# Side-chain substitutions in an antibody Fv directed at the Ras GTPase-activating protein 1 PH domain

The binder covered a surface of β-strands and adjoining loops on the PH domain of bovine Ras GTPase-activating protein 1. This surface combined an accessible strand edge, hydrophobic patches and several charged side chains. All structures and binding effects described here were computed, and none was measured.

Target sequence: NIVKKGYLLKKGKGKRWKNLYFILEGSDAQLIYFESEKRATKPKGLIDLSVCSVYVVHDSLFGRPNCFQIVVQHFSEEHYIFYFAGETPEQAEDWMKGLQAFCN

Starting Fv: VH: QVQLVQSGAEVKKPGASVKVSCKASGYTAFFSDIHWVRQAPGQGLEWMGRIRPATGRTKYAPRLQDRVTMTRDTSTSTVYMELSSLRSEDTAVYYCARSFYTFDYVDRSLDYWGQGTTVTVSS VL: DVVMTQSPLSLPVTLGQPASISCKSSQSVLKNGFYDDLNWFQQRPGQSPRRLIYKVSDRASGVPDRFSGSGSGTDFTLKISRVEAEDVGVYYCMQSEQAPFTFGQGTRLEIK

Here is the predicted structure of the unmutated complex.
């Protein structure tokens, strides 16, 4: 089932931020994202939330408010860190709360 | 490079259990699910379930959920499928197969398959 | 469960001629409103299945370009533009939109 969907900024390479469309799937505890919400768009990537933690990010890190991170723990002791930003504090908080419900 | 190597053939009596192994190499298990698919003689393919080796989380086909258990051993990159209360209709070749995804790629299909394990249930 | 129905179940073909296999699903296999999660596999005699096509039309690595997939909604097709002797085997479609993943009955391709 789809718990939450919508656009959110995801940090790309360098200082670039991409506006991607995210679907939070509750049954598989996963976040799937797409280039847009247009039909026939193929999925761009997937994050398994069951091995993740979600944290607020201080606005000084990227010179941008409403940021948070998802930390994905690789079982080989490596960690993957992804950064996201909401357009408003409320959007970022809503996404963080939704994601945290499925995190470790 | 990607390989899924399964344990050898088994002969069992009705009512027994069987445990088939699938050892993975040539890729990082963190980004994969291992599925089990069986094929009775002369028949088509039946999906039994899958396990995510990174977490141990499983999803089983409803028809089999009361008899199937999937587990993993991360130290040996091996997953196991155990089917209990065996019946003659469980006679089949059992395959493990991989689905793969990353943070920049999603593929829900079964891209690599093991060689199969023949399980024969006879009295 | 989503029922996948293939036709024909037996397909004798002359070498060098085209072949076409139909797969119909009992309901939409459109994953989250975005893409049809429909796959094709080949099983040669005595071998494990091998993936040919995923996401309706994406060819797997190493699969010759004479294999193509198409379709949408509930109707999907695998085509072989020129059948070769090595194409003998059973072909299966599979939906991976929702668990349990389900396969068609198989289509046995033979050379006349």
């Amino acid at each position: 089932n789809i718990v939450k969907k919508g656009y959110l900024l995801k940090k790309g390479k360098g200082k670039r931020w991409k506006n991607l469309y995210f679907i939070l799937e509750g049954s598989d505890a996963q976040l799937i994202y797409f280039e847009s919400e247009k039909r026939a768009t193929k999925p761009k990537g997937l994050i398994d939330l069951s091995v993740c933690s979600v944290y607020v990010v201080h606005d000084s890190l990227f010179g941008r408010p409403n940021c948070f991170q998802i930390v994905v723990q690789h079982f080989s002791e490596e960690h993957y860190i992804f950064y996201f930003a909401g357009e408003t504090p409320e959007q970022a908080e809503d996404w963080m709360k939704g994601l945290q419900a499925f995190c470790n | 490079q990607v390989q899924l190597v399964q344990s050898g053939a088994e002969v069992k009596k009705p009512g027994a259990s069987v445990k088939v192994s699938c050892k993975a190499s040539g890729y990082t298990a963190f980004f994969s699910d291992i599925h089990w698919v069986r094929q009775a003689p002369g028949q088509g393919l039946e999906w039994m379930g899958r396990i995510r080796p990174a977490t141990g989380r499983t999803k089983y086909a409803p028809r089999l959920q009361d008899r199937v258990t999937m587990t993993r051993d991360t130290s040996t990159s091996t997953v196991y499928m155990e089917l209990s209360s065996l019946r003659s209709e469980d006679t089949a070749v059992y395959y493990c197969a991989r689905s793969f995804y990353t943070f920049d790629y999603v593929d829900r299909s079964l891209d690599y398959w093991g060689q199969g394990t023949t399980v024969t249930v006879s009295s | 469960d989503v029922v996948m129905t293939q036709s024909p179940l037996s397909l004798p073909v002359t070498l060098g001629q085209p072949a076409s296999i139909s797969c119909k699903s009992s309901q939409s296999v459109l994953k989250n409103g975005f893409y049809d999660d429909l796959n094709w596999f080949q099983q040669r005699p005595g071998q494990s299945p091998r993936r040919l096509i995923y996401k309706v039309s994406d060819r797997a690595s190493g699969v010759p370009d004479r294999f193509s997939g198409s379709g949408s909604g509930t109707d999907f097709t695998l085509k072989i533009s020129r059948v070769e002797a090595e194409d003998v085997g059973v072909y299966y479609c599979m939906q991976s939109e929702q668990a349990p993943f389900t396969f068609g009955q198989g289509t046995r391709l033979e050379i006349k």

Binder residues carry the prefix H: (heavy) or L: (light) and are numbered sequentially along each chain; unprefixed residues belong to the target. Each variant was made from, and compared with, the best design so far, termed the template.

## H:F103->P / L:G33->K

In CDR-H3, H:F103 lay against I47, V72, Y80 and F82 and hydrogen-bonded through its backbone to Y33, while L:G33 in CDR-L1 grazed R39. The variant came out behind in the prediction. It could not be placed reliably on the target. Proline removes both the aromatic ring and the backbone NH, a plausible cost, although the lysine may have contributed.

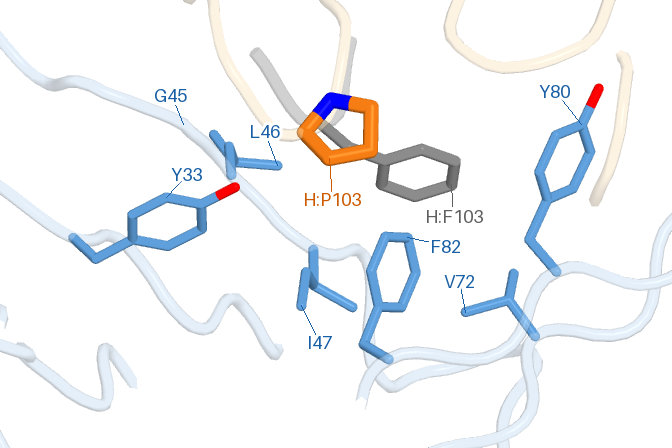
H:F103->P is shown with the old side chain in gray, the new in orange, and target residues including Y33, I47, Y80 and F82 in blue. Dashes in these pictures mark polar contacts in a single prediction; the discussion ignores those that don't recur across predictions.

## H:K59->P / L:F34->L

H:K59 in CDR-H2 formed a salt bridge with D28. L:F34 in CDR-L1 contacted Y21, I23, F34, E37, K38 and T41, and shared a backbone hydrogen bond with A40. Computed binding went down. No trustworthy pose emerged, but the lost charge, the constrained backbone or leucine's smaller surface could each have been responsible.

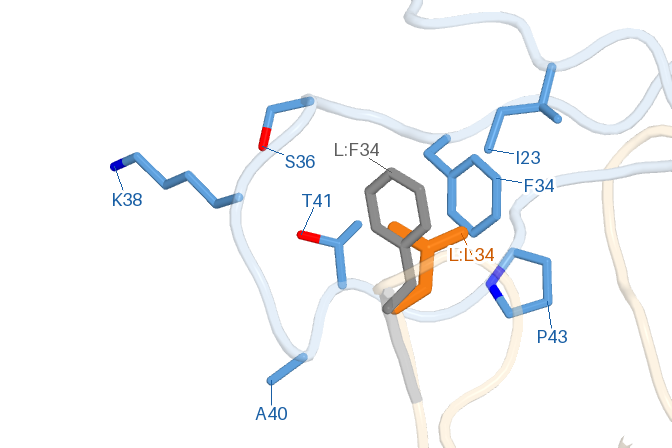
L:F34->L is overlaid on the earlier design's pose, near I23, F34, K38 and T41.

## H:F30->H / H:V106->I

H:F30 in CDR-H1 rested on V51, V72, Q73, H74 and F75, and H:V106 in CDR-H3 on P43, G45 and L46. The pair produced a predicted loss. Its binding geometry was uncertain; polar histidine may have suited the largely hydrophobic patch poorly, but neither mutation was isolated.

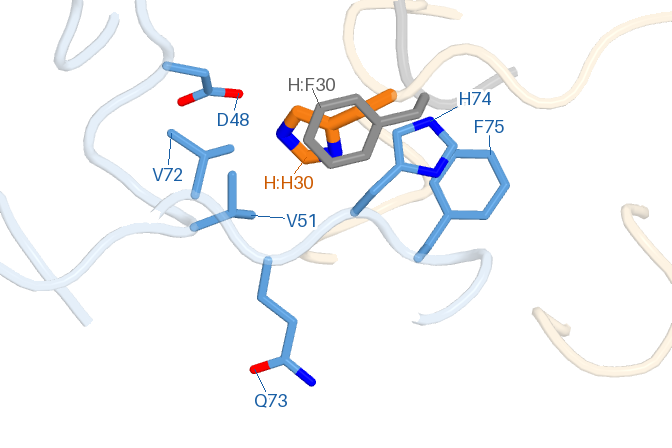
H:F30->H is shown beside V51, V72, H74 and F75.

## H:P53->A

H:P53 in CDR-H2 had no persistent contact with the target. The alanine variant came out ahead in the prediction and became the template. Alanine made no lasting contact either, while L:N32 gained one with I2 and H:A54 lost one with F75. These shifts did not clearly explain the result; removing proline may have relaxed the loop.

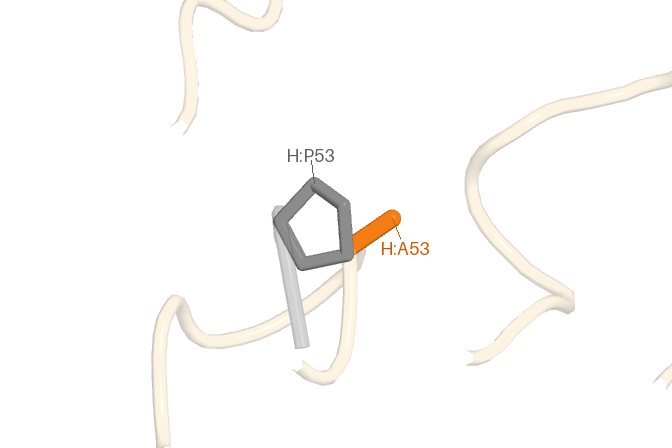
H:P53->A is shown with no target residue close enough to draw.

## H:F30->Y

In this template, H:F30 touched V51, V72, H74 and F75. With tyrosine, the Fv was expected to be a weaker binder. The new ring retained only H74 and F75, suggesting that its hydroxyl was poorly accommodated beside the two valines.

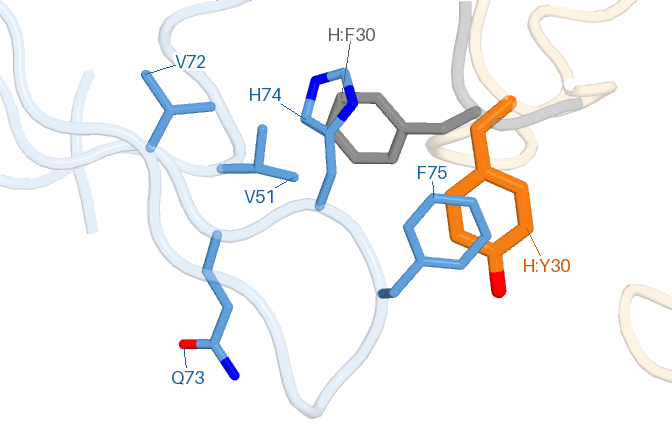
H:F30->Y appears with V51, V72, Q73, H74 and F75.

## H:T55->S

H:T55 in CDR-H2 made only glancing contact with D48, S50 and V51. Serine brought a large predicted gain and was carried forward. Its contacts remained marginal, while H:F30 lost V72 and H:R52 lost its salt bridge with D48. The contacts therefore did not account for the gain, although dropping threonine's methyl group might have eased local crowding.

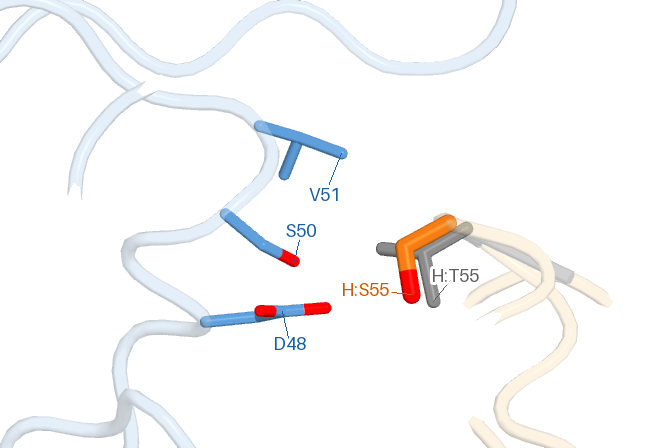
H:T55->S is drawn near D48, S50 and V51.

## H:Y101->W

H:Y101 in CDR-H3 leaned on L46. Tryptophan left computed binding about the same, so the template was retained. The indole reached D48 as well as L46, but extra aromatic surface beside a carboxylate apparently offered little.

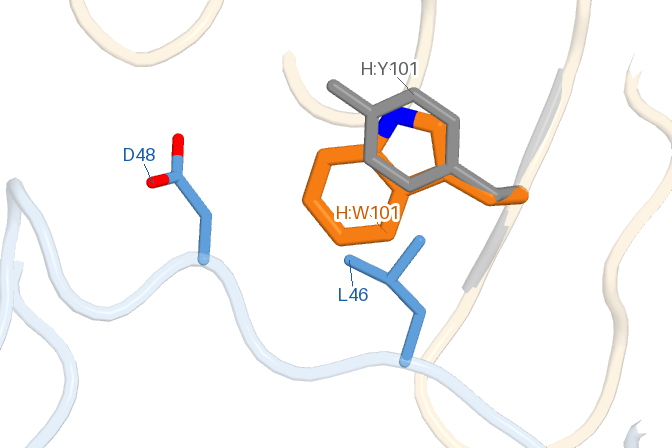
H:Y101->W is shown with L46 and D48.

## H:R52->Y / H:D104->S

H:R52 in CDR-H2 hydrogen-bonded to Q30 and the backbone of D28 and lay against D48, whereas H:D104 in CDR-H3 skimmed K44 and G45. The predicted loss was large. Tyrosine scarcely reached D48, serine remained peripheral, and E25 lost both its salt bridge with L:K31 and its hydrogen bond with L:N32. Removing a long, positively charged hydrogen-bond donor from acidic surroundings was the likelier cause, though the mutations were not separated.

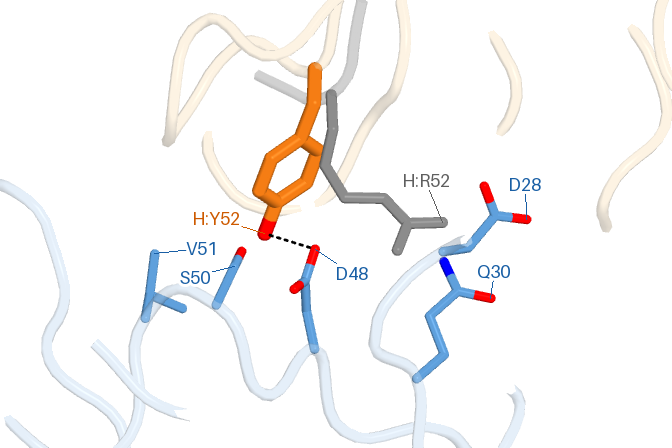
H:R52->Y appears among D28, Q30, D48, S50 and V51.

## H:A29->F / L:K31->Y

H:A29 in CDR-H1 lacked a stable target contact, and L:K31 in CDR-L1 formed a salt bridge with E25. Computed binding went up, and both mutations entered the template. H:F29 settled against F75, while L:Y31 hydrogen-bonded to E25 and lay across E25 and I32. H:F30 also picked up Q73, and H:V106 picked up I32. Added aromatic packing probably helped, but its division between the sites was unknown.

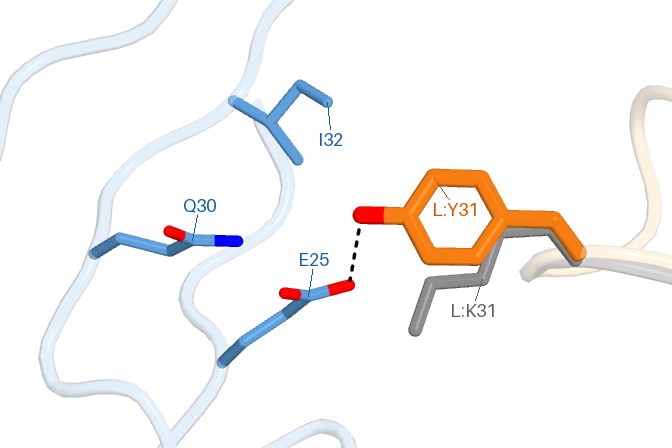
L:K31->Y is shown beside E25, Q30 and I32.

## L:G33->D

L:G33 lay just within reach of R39. Aspartate was neutral in the prediction and was not kept. Although H:R57 gained a hydrogen bond to the S27 backbone, the carboxylate formed no salt bridge with R39, suggesting that a nearby opposite charge was insufficient.

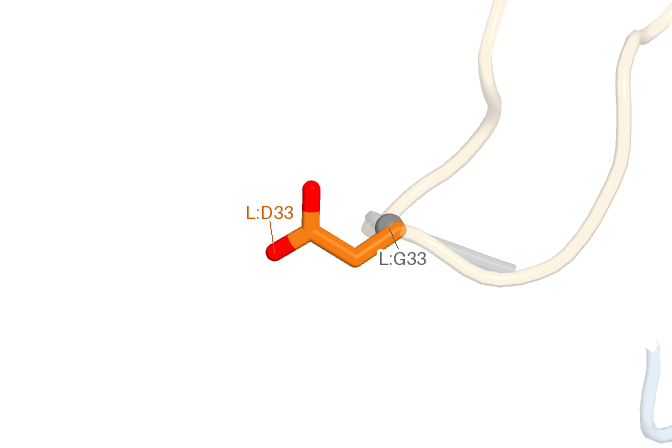
L:G33->D is shown without target residues, none being near enough to draw.

## H:Y101->N

H:Y101, still resting on L46, was replaced by a smaller, polar residue. The prediction was essentially unchanged, and tyrosine stayed. Asparagine preserved the L46 contact; H:R52 gained a hydrogen bond to the D28 backbone, and H:V106 lost I32. An aromatic ring thus seemed unnecessary here.

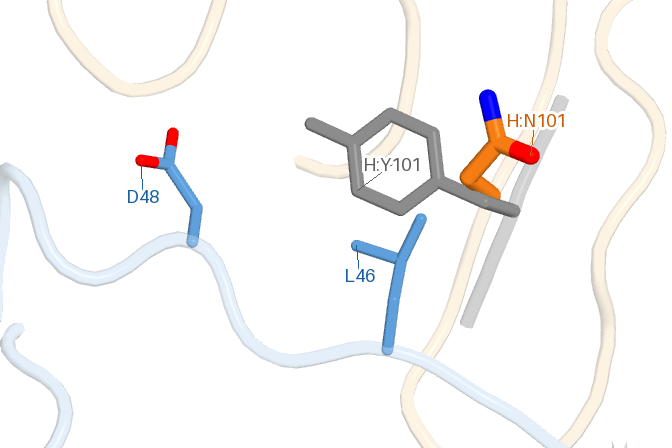
H:Y101->N is drawn next to L46 and D48.

## H:K59->Y / H:F103->Y

H:K59 paired with D28, and H:F103 occupied the patch formed by I47, V72, Y80 and F82. This variant fell behind the template in the prediction. H:Y59 had no consistent partner, and L:N32 lost I2. H:Y103 kept the backbone bond to Y33 but exchanged its V72 contact for a hydrogen bond to H74. Either the missing salt bridge or a hydroxyl in hydrophobic surroundings could explain the loss.

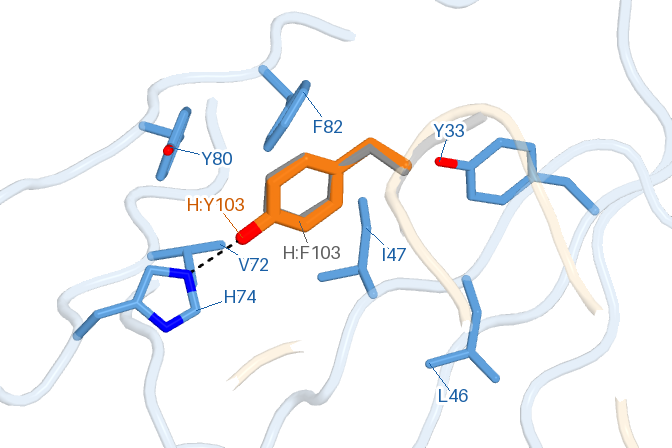
H:F103->Y is shown with Y33, I47, V72, H74, Y80 and F82.

## L:Y31->F

L:Y31 contacted I32 and E25, hydrogen-bonding to the latter. Computed binding held level without the hydroxyl, and the template stood. Phenylalanine touched only I32, which H:V106 no longer reached. The hydrogen bond from this position therefore appeared dispensable.

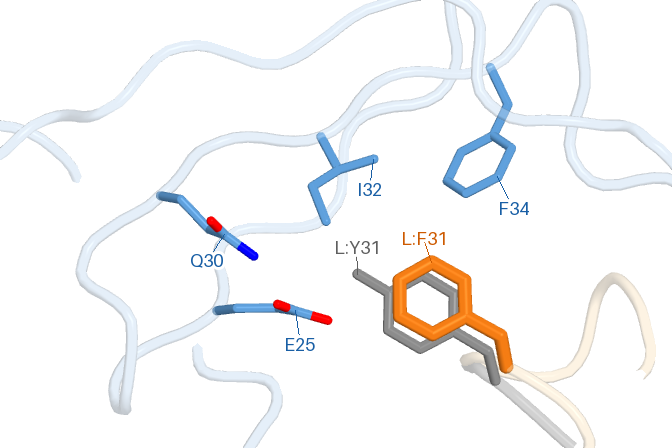
L:Y31->F appears near E25, Q30, I32 and F34.

## H:A53->R

H:A53 only brushed F75. Arginine was expected to make a weaker binder. It engaged F75 no more closely, and H:R57 gained a hydrogen bond to the S27 backbone, so the contacts left the loss unexplained. Since alanine also outranked proline, the loop may have preferred a small residue that left its backbone free.

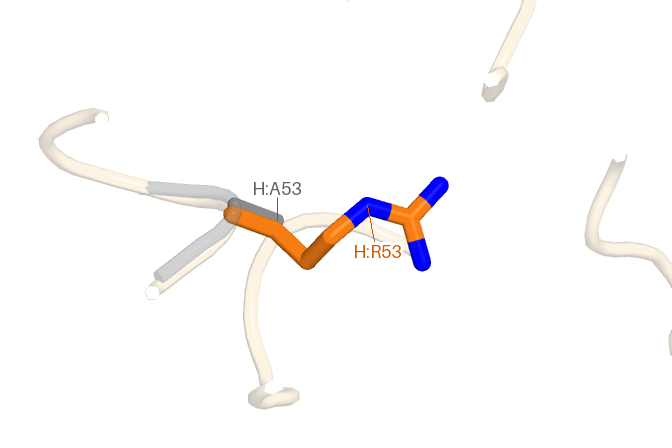
H:A53->R is shown with no target residue in drawing range.

## H:D104->T

H:D104 sat at the fringe of K44 and G45. Threonine made no appreciable predicted difference and was not adopted. Its contacts were equally faint, implying that the negative charge contributed little.

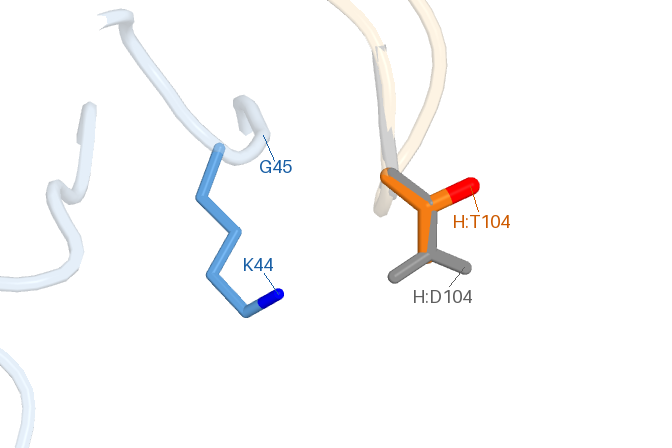
H:D104->T is drawn beside K44 and G45.

## H:V106->Y

H:V106 covered I32, P43, G45 and L46. The variant came out about even in the prediction, leaving valine in place. Tyrosine gave up G45 and added a hydrogen bond to Q30, changes that may have offset each other.

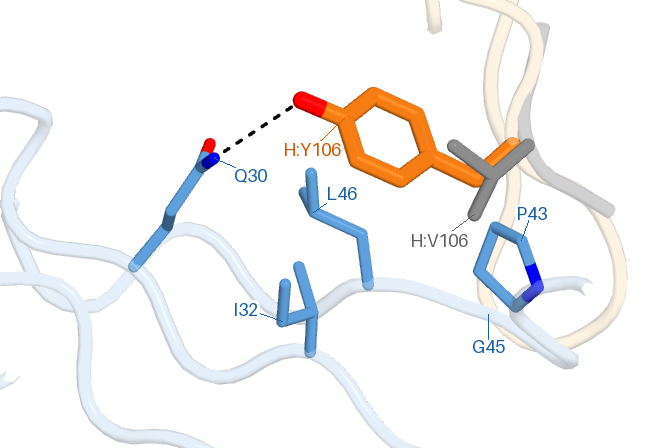
H:V106->Y is shown with Q30, I32, P43, G45 and L46.

## The design carrying H:A29->F / H:P53->A / H:T55->S / L:K31->Y

The best design came out far ahead of the starting Fv in the prediction, and its interface was modelled with confidence.

Final Fv: VH: QVQLVQSGAEVKKPGASVKVSCKASGYTFFFSDIHWVRQAPGQGLEWMGRIRAASGRTKYAPRLQDRVTMTRDTSTSTVYMELSSLRSEDTAVYYCARSFYTFDYVDRSLDYWGQGTTVTVSS VL: DVVMTQSPLSLPVTLGQPASISCKSSQSVLYNGFYDDLNWFQQRPGQSPRRLIYKVSDRASGVPDRFSGSGSGTDFTLKISRVEAEDVGVYYCMQSEQAPFTFGQGTRLEIK

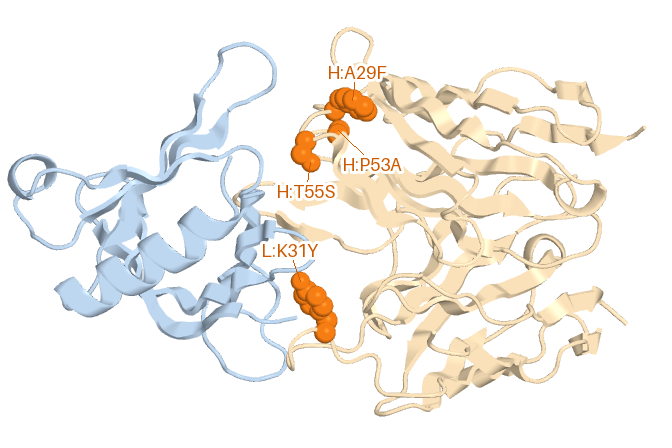
The final complex is shown with the target in pale blue, the binder in pale orange and the side chains that differ from the start as orange spheres.

The predictions favored a binder whose H:T102 and H:Y105 backbones paired with the strand edge at L46 and K44, flanked by aromatic packing. Phenylalanine was preferred at H:30 near V72 and F75. Paired mutations suggested the same at H:103, against I47, Y80 and F82, and at L:34, against Y21, I23 and F34. Rings at H:29 and L:31, facing F75 and I32, were favored jointly. Around D28 and Q30, the preferred models retained the basic residues H:R50, H:R52 and H:K59, with small side chains nearby: alanine at H:53 and serine at H:55.

The predictions argued against polar rings at H:30, proline or arginine at H:53 and, less directly, replacing H:R52, H:K59, H:F103 or L:F34. The single substitutions examined at H:101, H:104, H:106 and L:33 were tolerated but offered no predicted gain.